Client: Which surface of the target does this minibinder cover? The target is a pyridoxamine 5'-phosphate oxidase-related FMN-binding protein from Herpetosiphon.

Target: MQDQTTTQQNISKVAEQLKGFKLAMLTTVASDNSLHSRPMVVQQKEFDGDLWFMTGRDSGKIAELSQSKQVNVAFVDVDDSRYVSLSGTGQIVDDRAKIKELWTPLAKAWFKDENDPNIVLIKVEPQIVEYWDTPNSTFVQVAGFLSALVTGERPEIGEHGKVKL

Starting binder: GKFDKKYFLSYLDYILENFEKIKDKEKIFKAFDLYAEVLQNKKLDSDEIDKKIVKAVDIAIDKYKEELKKRKFFKIAEYSYQ

Computed backbone of the complex, before any changes:
């Protein structure tokens, strides 16, 4: 069983790996069980245990999340050879305070303002985070917030990490 | 390539100060193309740039929304918001 201190340490490790990423690929499960991916703008400044994405209520990705919660979020930095794969669950969240916190004027091309009722959030609750970071190799193994036997062992010290949240 | 932060900050100041006088709108749009490069550079301290780009977006989007939506970064953002 993972205690709260280990969870916070793993959140901090993931936060370091995600630092500076402004774009991600979100993968959702379509009704025919196929996987659909698209770019997402990362508007949150720091990872604190969850990923947040802003989108329109009528988006196809919202319809897919209403049918299947399983998601993956991938981050790619070719220049620094850093790659992150985050698997977990997605929820559709209409939290007006959080929307205002995440708001950017870039979104004005699609939404009137931060009060636009078509805005919803996708909250991604990570379960497993795996990363490859050759310049700043950090090796992380952790059980997620579920206390299970961890079989996601470090494949190699210094070049690859896997974090269960 | 190496990004010249001081030059870009001066460029954003020029756009903000002269927005209504700029006749070649491509100058305005190229600033947002350059910002897309800033967002991909995780080593660049972009806080000062971010503040100025927010102001530039606010004034430009009201007038040039459809042209901006055709630029590279806004096309990527479209996938996110749509």
């Amino acid at each position: 069983m993972q205690d709260q201190t280990t969870t916070q340490q793993n959140i901090s490790k993931v936060a370091e790996q995600l630092k500076g990423f402004k774009l991600a690929m979100l993968t959702t499960v379509a009704s025919d069980n196929s996987l659909h991916s698209r770019p997402m703008v990362v508007q949150q400044k720091e990872f604190d245990g969850d990923l947040w994405f802003m989108t329109g209520r009528d988006s196809g990705k919202i319809a897919e999340l209403s049918q299947s919660k399983q998601v993956n979020v991938a981050f790619v930095d070719v220049d620094d050879s850093r790659y992150v794969s985050l698997s977990g669950t997605g929820q559709i969240v209409d939290d007006r305070a959080k929307i205002k916190e995440l708001w950017t004027p870039l979104a004005k091309a699609w939404f009137k303002d931060e009060n636009d009722p078509n805005i919803v959030l996708i909250k991604v609750e990570p379960q497993i985070v795996e990363y490859w970071d050759t310049p700043n190799s950090t090796f992380v193994q952790v059980a997620g917030f579920l206390s299970a036997l961890v079989t996601g062992e470090r494949p190699e010290i210094g070049e690859h990490g896997k974090v269960k949240l | 390539g190496k990004f010249d932060k001081k030059y870009f900050l001066s460029y954003l100041d020029y756009i903000l100060e002269n927005f209504e006088k700029i006749k070649d709108k491509e100058k305005i749009f190229k600033a947002f193309d350059l910002y897309a490069e800033v967002l991909q550079n995780k080593k660049l301290d972009s806080d000062e740039i971010d503040k100025k780009i927010v102001k530039a977006v606010d004034i430009a989007i009201d007038k040039y929304k459809e042209e901006l939506k055709k630029r590279k970064f806004f096309k990527i953002a479209e996938y996110s918001y749509q």

Consultant: It covers a largely hydrophobic helical patch around target Leu106 and Trp110, neighboring strands, and loops bearing Lys22 and Asp80. All structures and binding effects here are computed, not measured.

Client: What happens with binder mutations Leu39 to Val and Tyr79 to Phe?

Consultant: Leu39 touches target Lys22, while Tyr79 meets target Pro39 and, through its backbone, Lys61. The variant ranks about the same, so the start remains the current lead. Those contacts persist, suggesting the hydroxyl is dispensable.

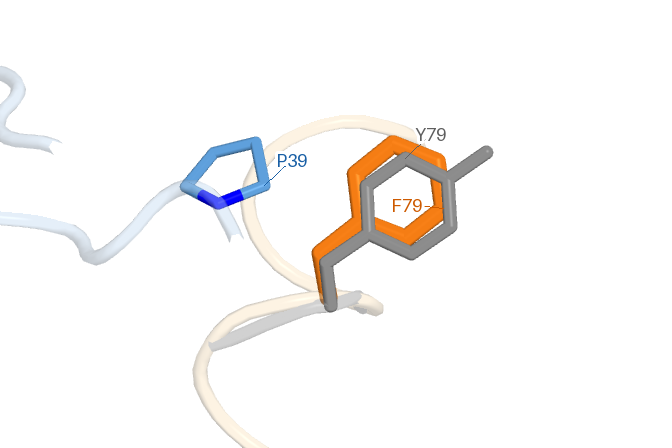
Tyr79 to Phe beside target Pro39, with the old side chain gray, the new one orange and target residues blue. The close-ups each come from a single predicted structure, whose polar contacts are dashed; the description keeps to bonds found in a majority of the models.

Client: And Lys43 to His, Val57 to Leu, Ile61 to Phe and Tyr81 to Val?

Consultant: Lys43 pairs with target Asp80, Val57 and Ile61 touch the helical patch, and Tyr81 nestles among target Gln43, Met54, Ala107, Trp110 and Phe111. Predicted binding is weaker. His43 loses the salt bridge and Val81 fills less of that pocket; either may contribute.

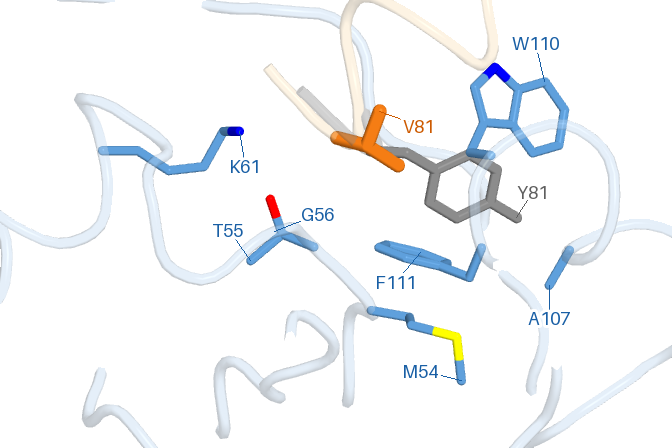
Tyr81 to Val near target Met54, Trp110 and Phe111.

Client: What about Lys42 to Leu, Ile61 to Thr, Lys69 to Glu and Phe74 to Leu?

Consultant: Lys42 forms a salt bridge with target Asp77; the others rest on the helical patch. This ranks far worse. No reliable complex emerges, so contacts cannot explain why.

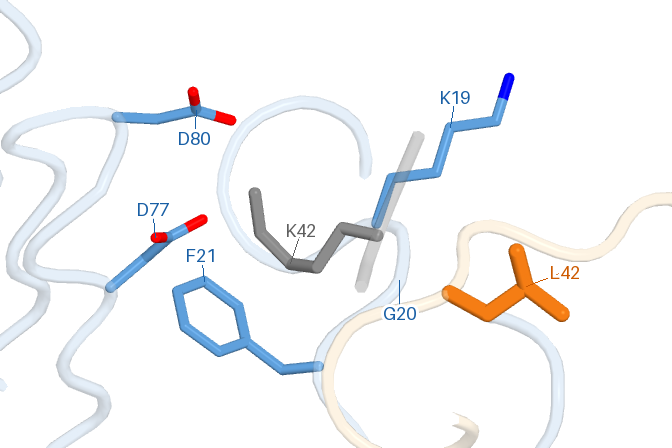
Lys42 to Leu, overlaid on the earlier pose, near target Phe21 and Asp77.

Client: Leu39 to Phe with Phe74 to His?

Consultant: Leu39 meets target Lys22, and Phe74 spans target Leu106 and Trp110. Predicted affinity is much lower. Phe39 keeps its contact, but His74 loses Leu106; a polar ring probably suits this greasy surface poorly.

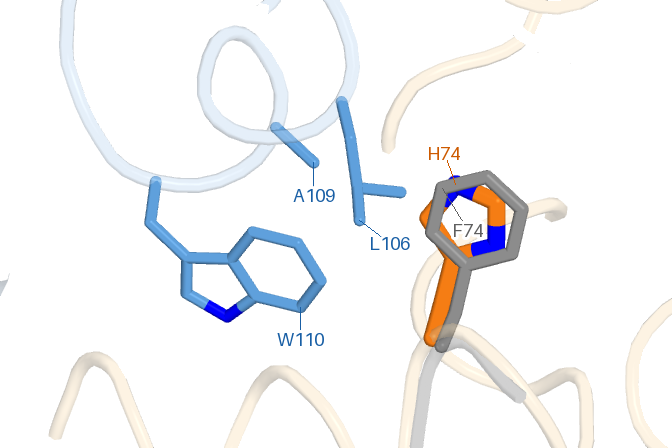
Phe74 to His beside target Leu106, Ala109 and Trp110.

Client: Tyr79 to Ile with Tyr81 to Gln?

Consultant: Tyr79 lies against target Pro39, and Tyr81 occupies the pocket. The pair ranks far lower. Its placement is uncertain, though losing aromatic packing is a plausible cause.

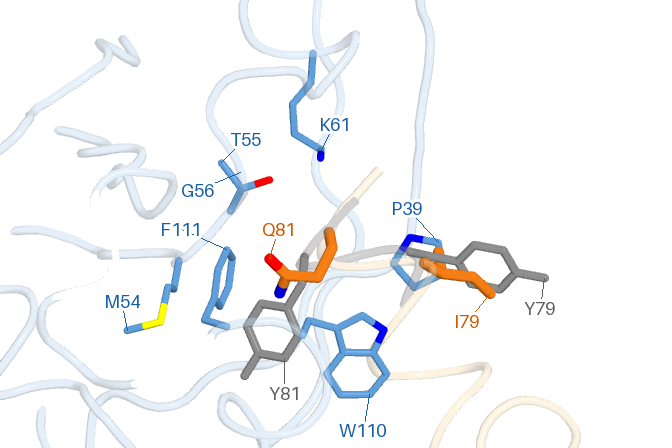
Tyr81 to Gln and Tyr79 to Ile near target Pro39, Met54 and Trp110.

Client: How do Glu78 to Val and Tyr79 to Phe fare?

Consultant: The original residues touch target Trp110 and Pro39, respectively. The change is predicted to impair binding. Both contacts survive, but binder Asp58 leaves target Pro105. Since Phe79 appears tolerated earlier, valine's poor fit to helices may be responsible.

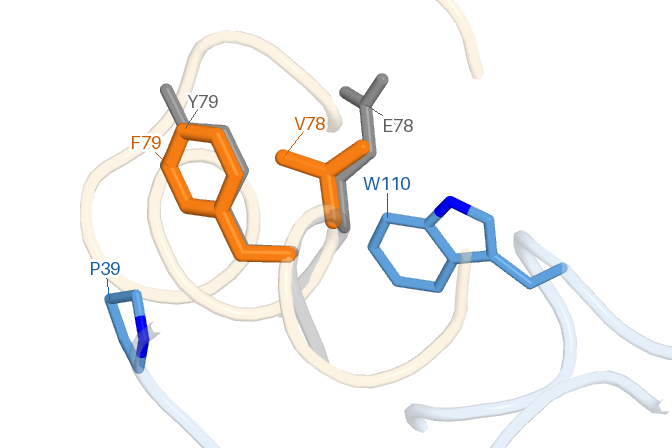
Tyr79 to Phe and Glu78 to Val beside target Pro39 and Trp110.

Client: Leu39 to Phe with Phe74 to Pro?

Consultant: Again, Leu39 contacts target Lys22, and Phe74 target Leu106 and Trp110. Predicted binding is much weaker. Phe39 adds target Leu23, but Pro74 loses Leu106 and may distort its helix. Both this and the His74 variant carry Phe39, so blame remains unassigned.

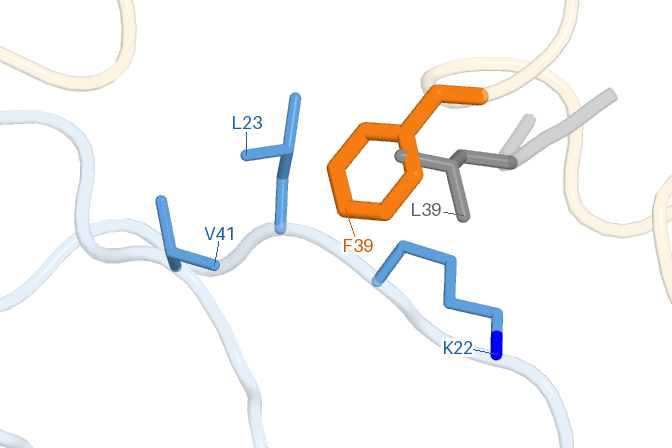
Leu39 to Phe near target Lys22, Leu23 and Val41.

Client: Ile61 to Val, Phe74 to Leu, Ser80 to Met and Tyr81 to Asn?

Consultant: Ile61 and Phe74 cover the helical patch, Ser80 hydrogen-bonds to target Val41's backbone, and Tyr81 fills the pocket. The variant ranks much worse. Without a dependable structure, crowding at 80 and lost packing at 81 are only guesses.

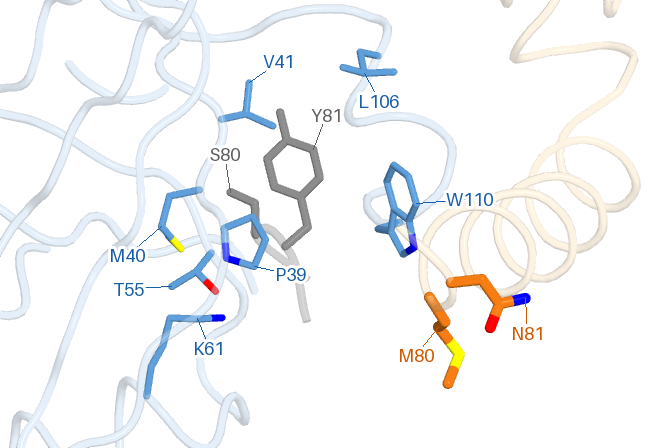
Tyr81 to Asn and Ser80 to Met, overlaid on the earlier pose, near target Met40, Val41 and Trp110.

Client: Asp47 to Trp with Ala77 to Leu?

Consultant: Asp47 has no lasting target contact; Ala77 touches target Leu106 and Trp110. Predicted affinity is higher, making this the current lead. Trp47 stays unengaged while Leu77 keeps both partners, so fuller hydrophobic packing at 77 is the likelier explanation.

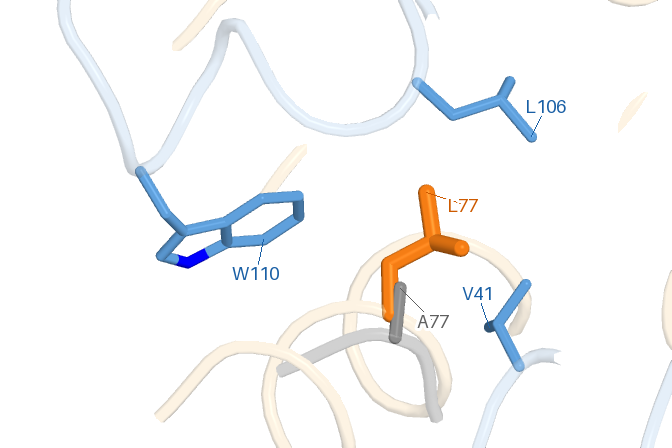
Ala77 to Leu among target Val41, Leu106 and Trp110.

Client: What of Asn41 to Lys, Leu44 to Arg, Trp47 to Asp and Ser80 to His?

Consultant: Asn41 makes backbone hydrogen bonds with target Val78 and Asp79, and Leu44 with target Gly20. Trp47 is free, and Ser80 adjoins target Met40 and Val41. This ranks far lower. Arg44 pairs with target Asp80 and His80 gains contacts, but those loop backbone bonds vanish and binder Leu77 leaves target Leu106, perhaps outweighing the gains.

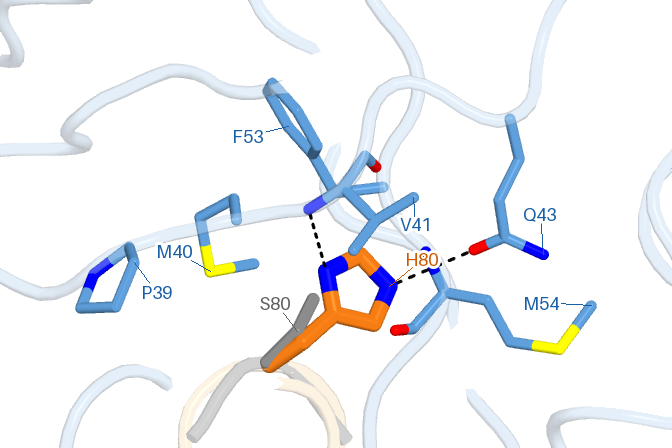
Ser80 to His near target Val41, Gln43, Phe53 and Met54.

Client: Leu39 to Ile with Val57 to Ala?

Consultant: Leu39 now touches target Lys22 and Leu23, and Val57 target Leu106. Predicted binding is stronger, and both mutations enter the current lead. Ile39 keeps its partners, while Ala57 only grazes Leu106, which binder Ile61 now reaches. The smaller residue may let the helix settle closer.

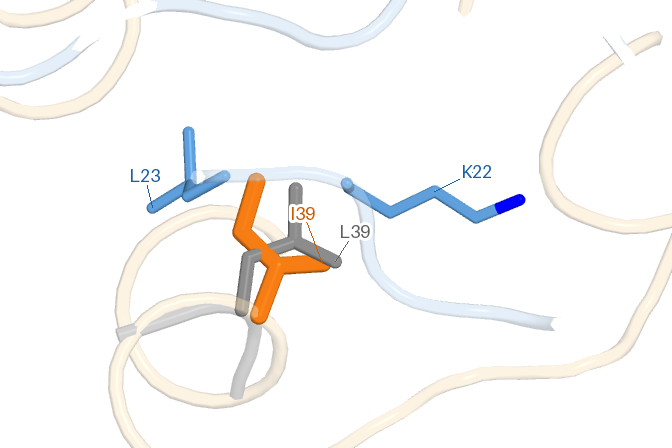
Leu39 to Ile beside target Lys22 and Leu23.

Client: Ile61 to Tyr, Glu78 to Met, Ser80 to Met and Tyr81 to Phe?

Consultant: Ile61 and Glu78 contact the helical patch, Ser80 target Val41, and Tyr81 the pocket. Predicted affinity is far lower. The binder has no trustworthy placement; extra bulk at 61 or 80 might interfere.

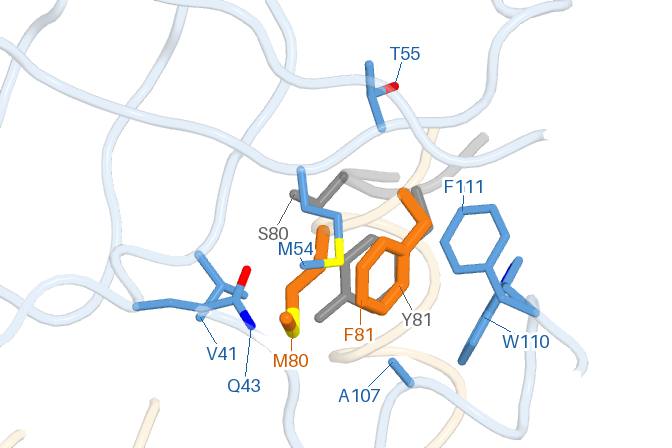
Tyr81 to Phe and Ser80 to Met near target Val41, Met54 and Trp110.

Client: Lys43 to Thr with Phe73 to Met?

Consultant: Lys43 here hydrogen-bonds to the backbone of target Gln17 and Lys19, and Phe73 leans on target Leu106. The variant ranks much lower. Neither replacement holds a contact and the binder shifts, suggesting that one or both originals help position it.

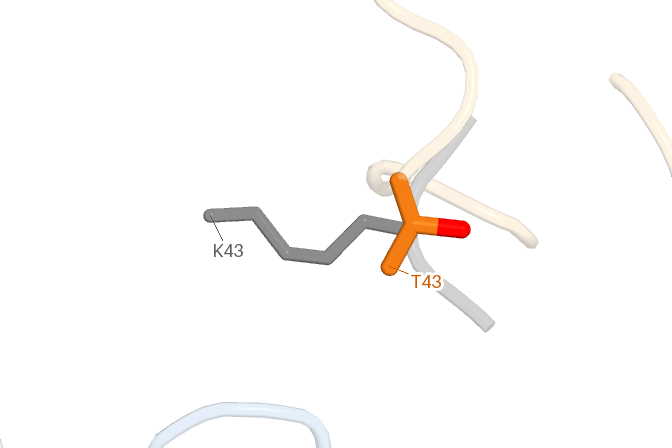
Lys43 to Thr, with the old binder overlaid on the new pose and no target residue close enough to draw.

Client: Val38 to Tyr, Lys42 to Pro, Trp47 to Asp and Val54 to Asp?

Consultant: Val38 and Trp47 lack stable contacts, Lys42 touches target Asp79, and Val54 target Pro105 and Leu106. The combination is predicted to improve binding and becomes the current lead. Tyr38 reaches target Lys22, Pro42 lies against target Gly20, Phe21 and Asp77, Asp47 brushes target Lys45, and Asp54 hydrogen-bonds to target Thr104. Binder Phe32 and Tyr35 also meet target Leu106. Broader packing and a stiffer loop may both help.

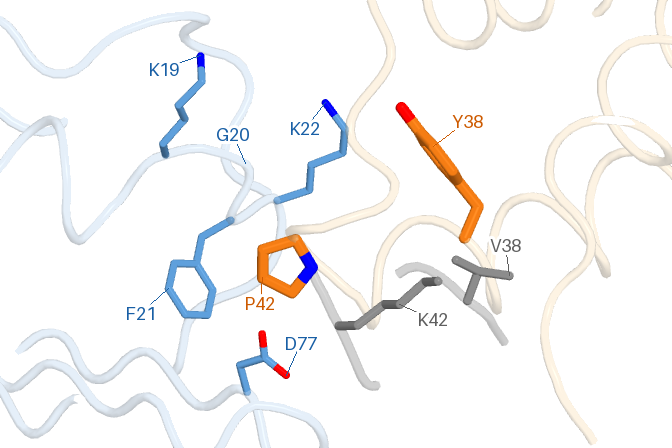
Lys42 to Pro and Val38 to Tyr near target Gly20, Phe21, Lys22 and Asp77, with the old binder overlaid on the new pose.

Client: Lys43 to Arg, Asp47 to Glu, Ile61 to Phe and Tyr81 to Trp?

Consultant: Lys43 pairs with target Asp80, Asp47 skims target Lys45, Ile61 covers the helical patch, and Tyr81 holds the pocket. This ranks worse. Trp81 reaches more residues, but binder Phe73 and Phe74 lose target Leu106, so larger rings may displace their neighbors.

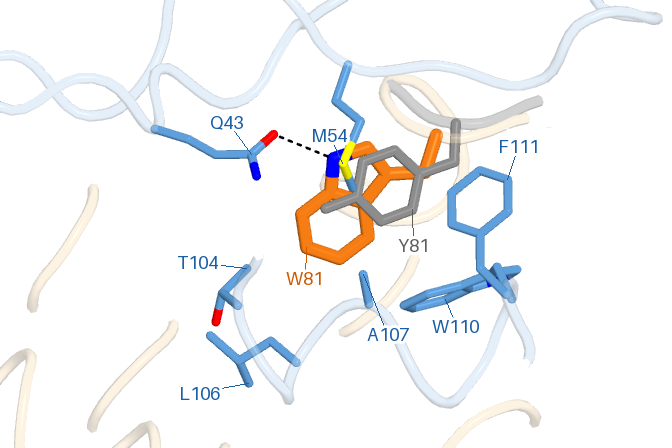
Tyr81 to Trp among target Gln43, Met54, Leu106 and Trp110.

Client: Glu78 to Arg with Tyr81 to Phe?

Consultant: Glu78 touches target Trp110, and Tyr81 hydrogen-bonds to target Gln43 from the pocket. Predicted affinity is essentially unchanged, and the current lead stays. Arg78 keeps its contact, and Phe81 retains the packing without that bond, suggesting the ring matters more than the hydroxyl.

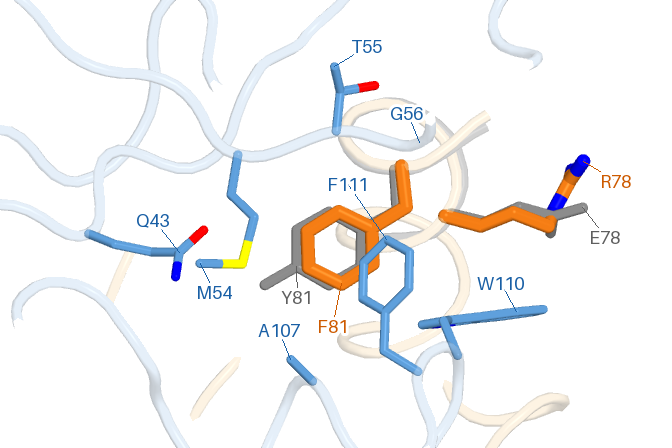
Tyr81 to Phe and Glu78 to Arg near target Gln43, Met54 and Trp110.

Client: Tyr35 to Glu with Tyr81 to Asp?

Consultant: Tyr35 rests on target Leu106, and Tyr81 in the pocket. Predicted binding is far weaker. Glu35 disengages, while Asp81 abandons the pocket for target Gly60 and Lys61. Its new salt bridge apparently cannot replace the hydrophobic packing.

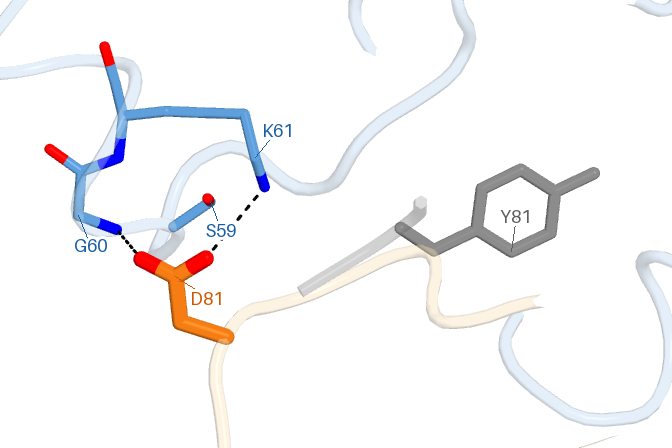
Tyr81 to Asp near target Ser59, Gly60 and Lys61, with the old binder overlaid on the new pose.

Client: Which design ranks highest overall?

Consultant: The one carrying Val38 to Tyr, Leu39 to Ile, Lys42 to Pro, Val54 to Asp, Val57 to Ala and Ala77 to Leu. It ranks far better than the start, with a confidently predicted interface.

Its sequence: GKFDKKYFLSYLDYILENFEKIKDKEKIFKAFDLYAEYIQNPKLDSDEIDKKIDKAADIAIDKYKEELKKRKFFKILEYSYQ

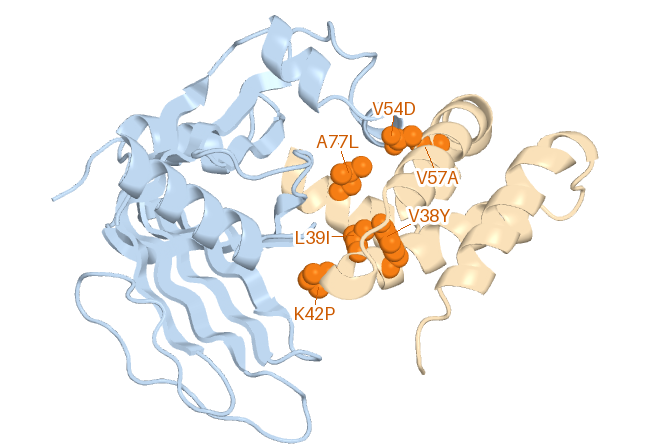
The final complex, with the target pale blue, the binder pale orange and side chains differing from the start as orange spheres.

Client: So what does this target want from a binder?

Consultant: The predictions favor hydrophobic cover over target Leu106 and Trp110, supplied by binder Tyr35, Ile61, Phe73, Phe74 and Leu77, with Tyr or Phe at 81 in the pocket. They favor small residues at binder positions 57 and 80, Tyr38, Ile39 and Pro42 along the target's Lys22 loop, and polar partners at the edges: Lys43 for target Asp80 and Asp54 for target Thr104.

Because mutations come in groups, these individual preferences are inferences. The predictions argue against small or polar replacements for the ring at 81, His or Pro at 74, bulk at 80, and gaining contacts at the expense of packing on target Leu106.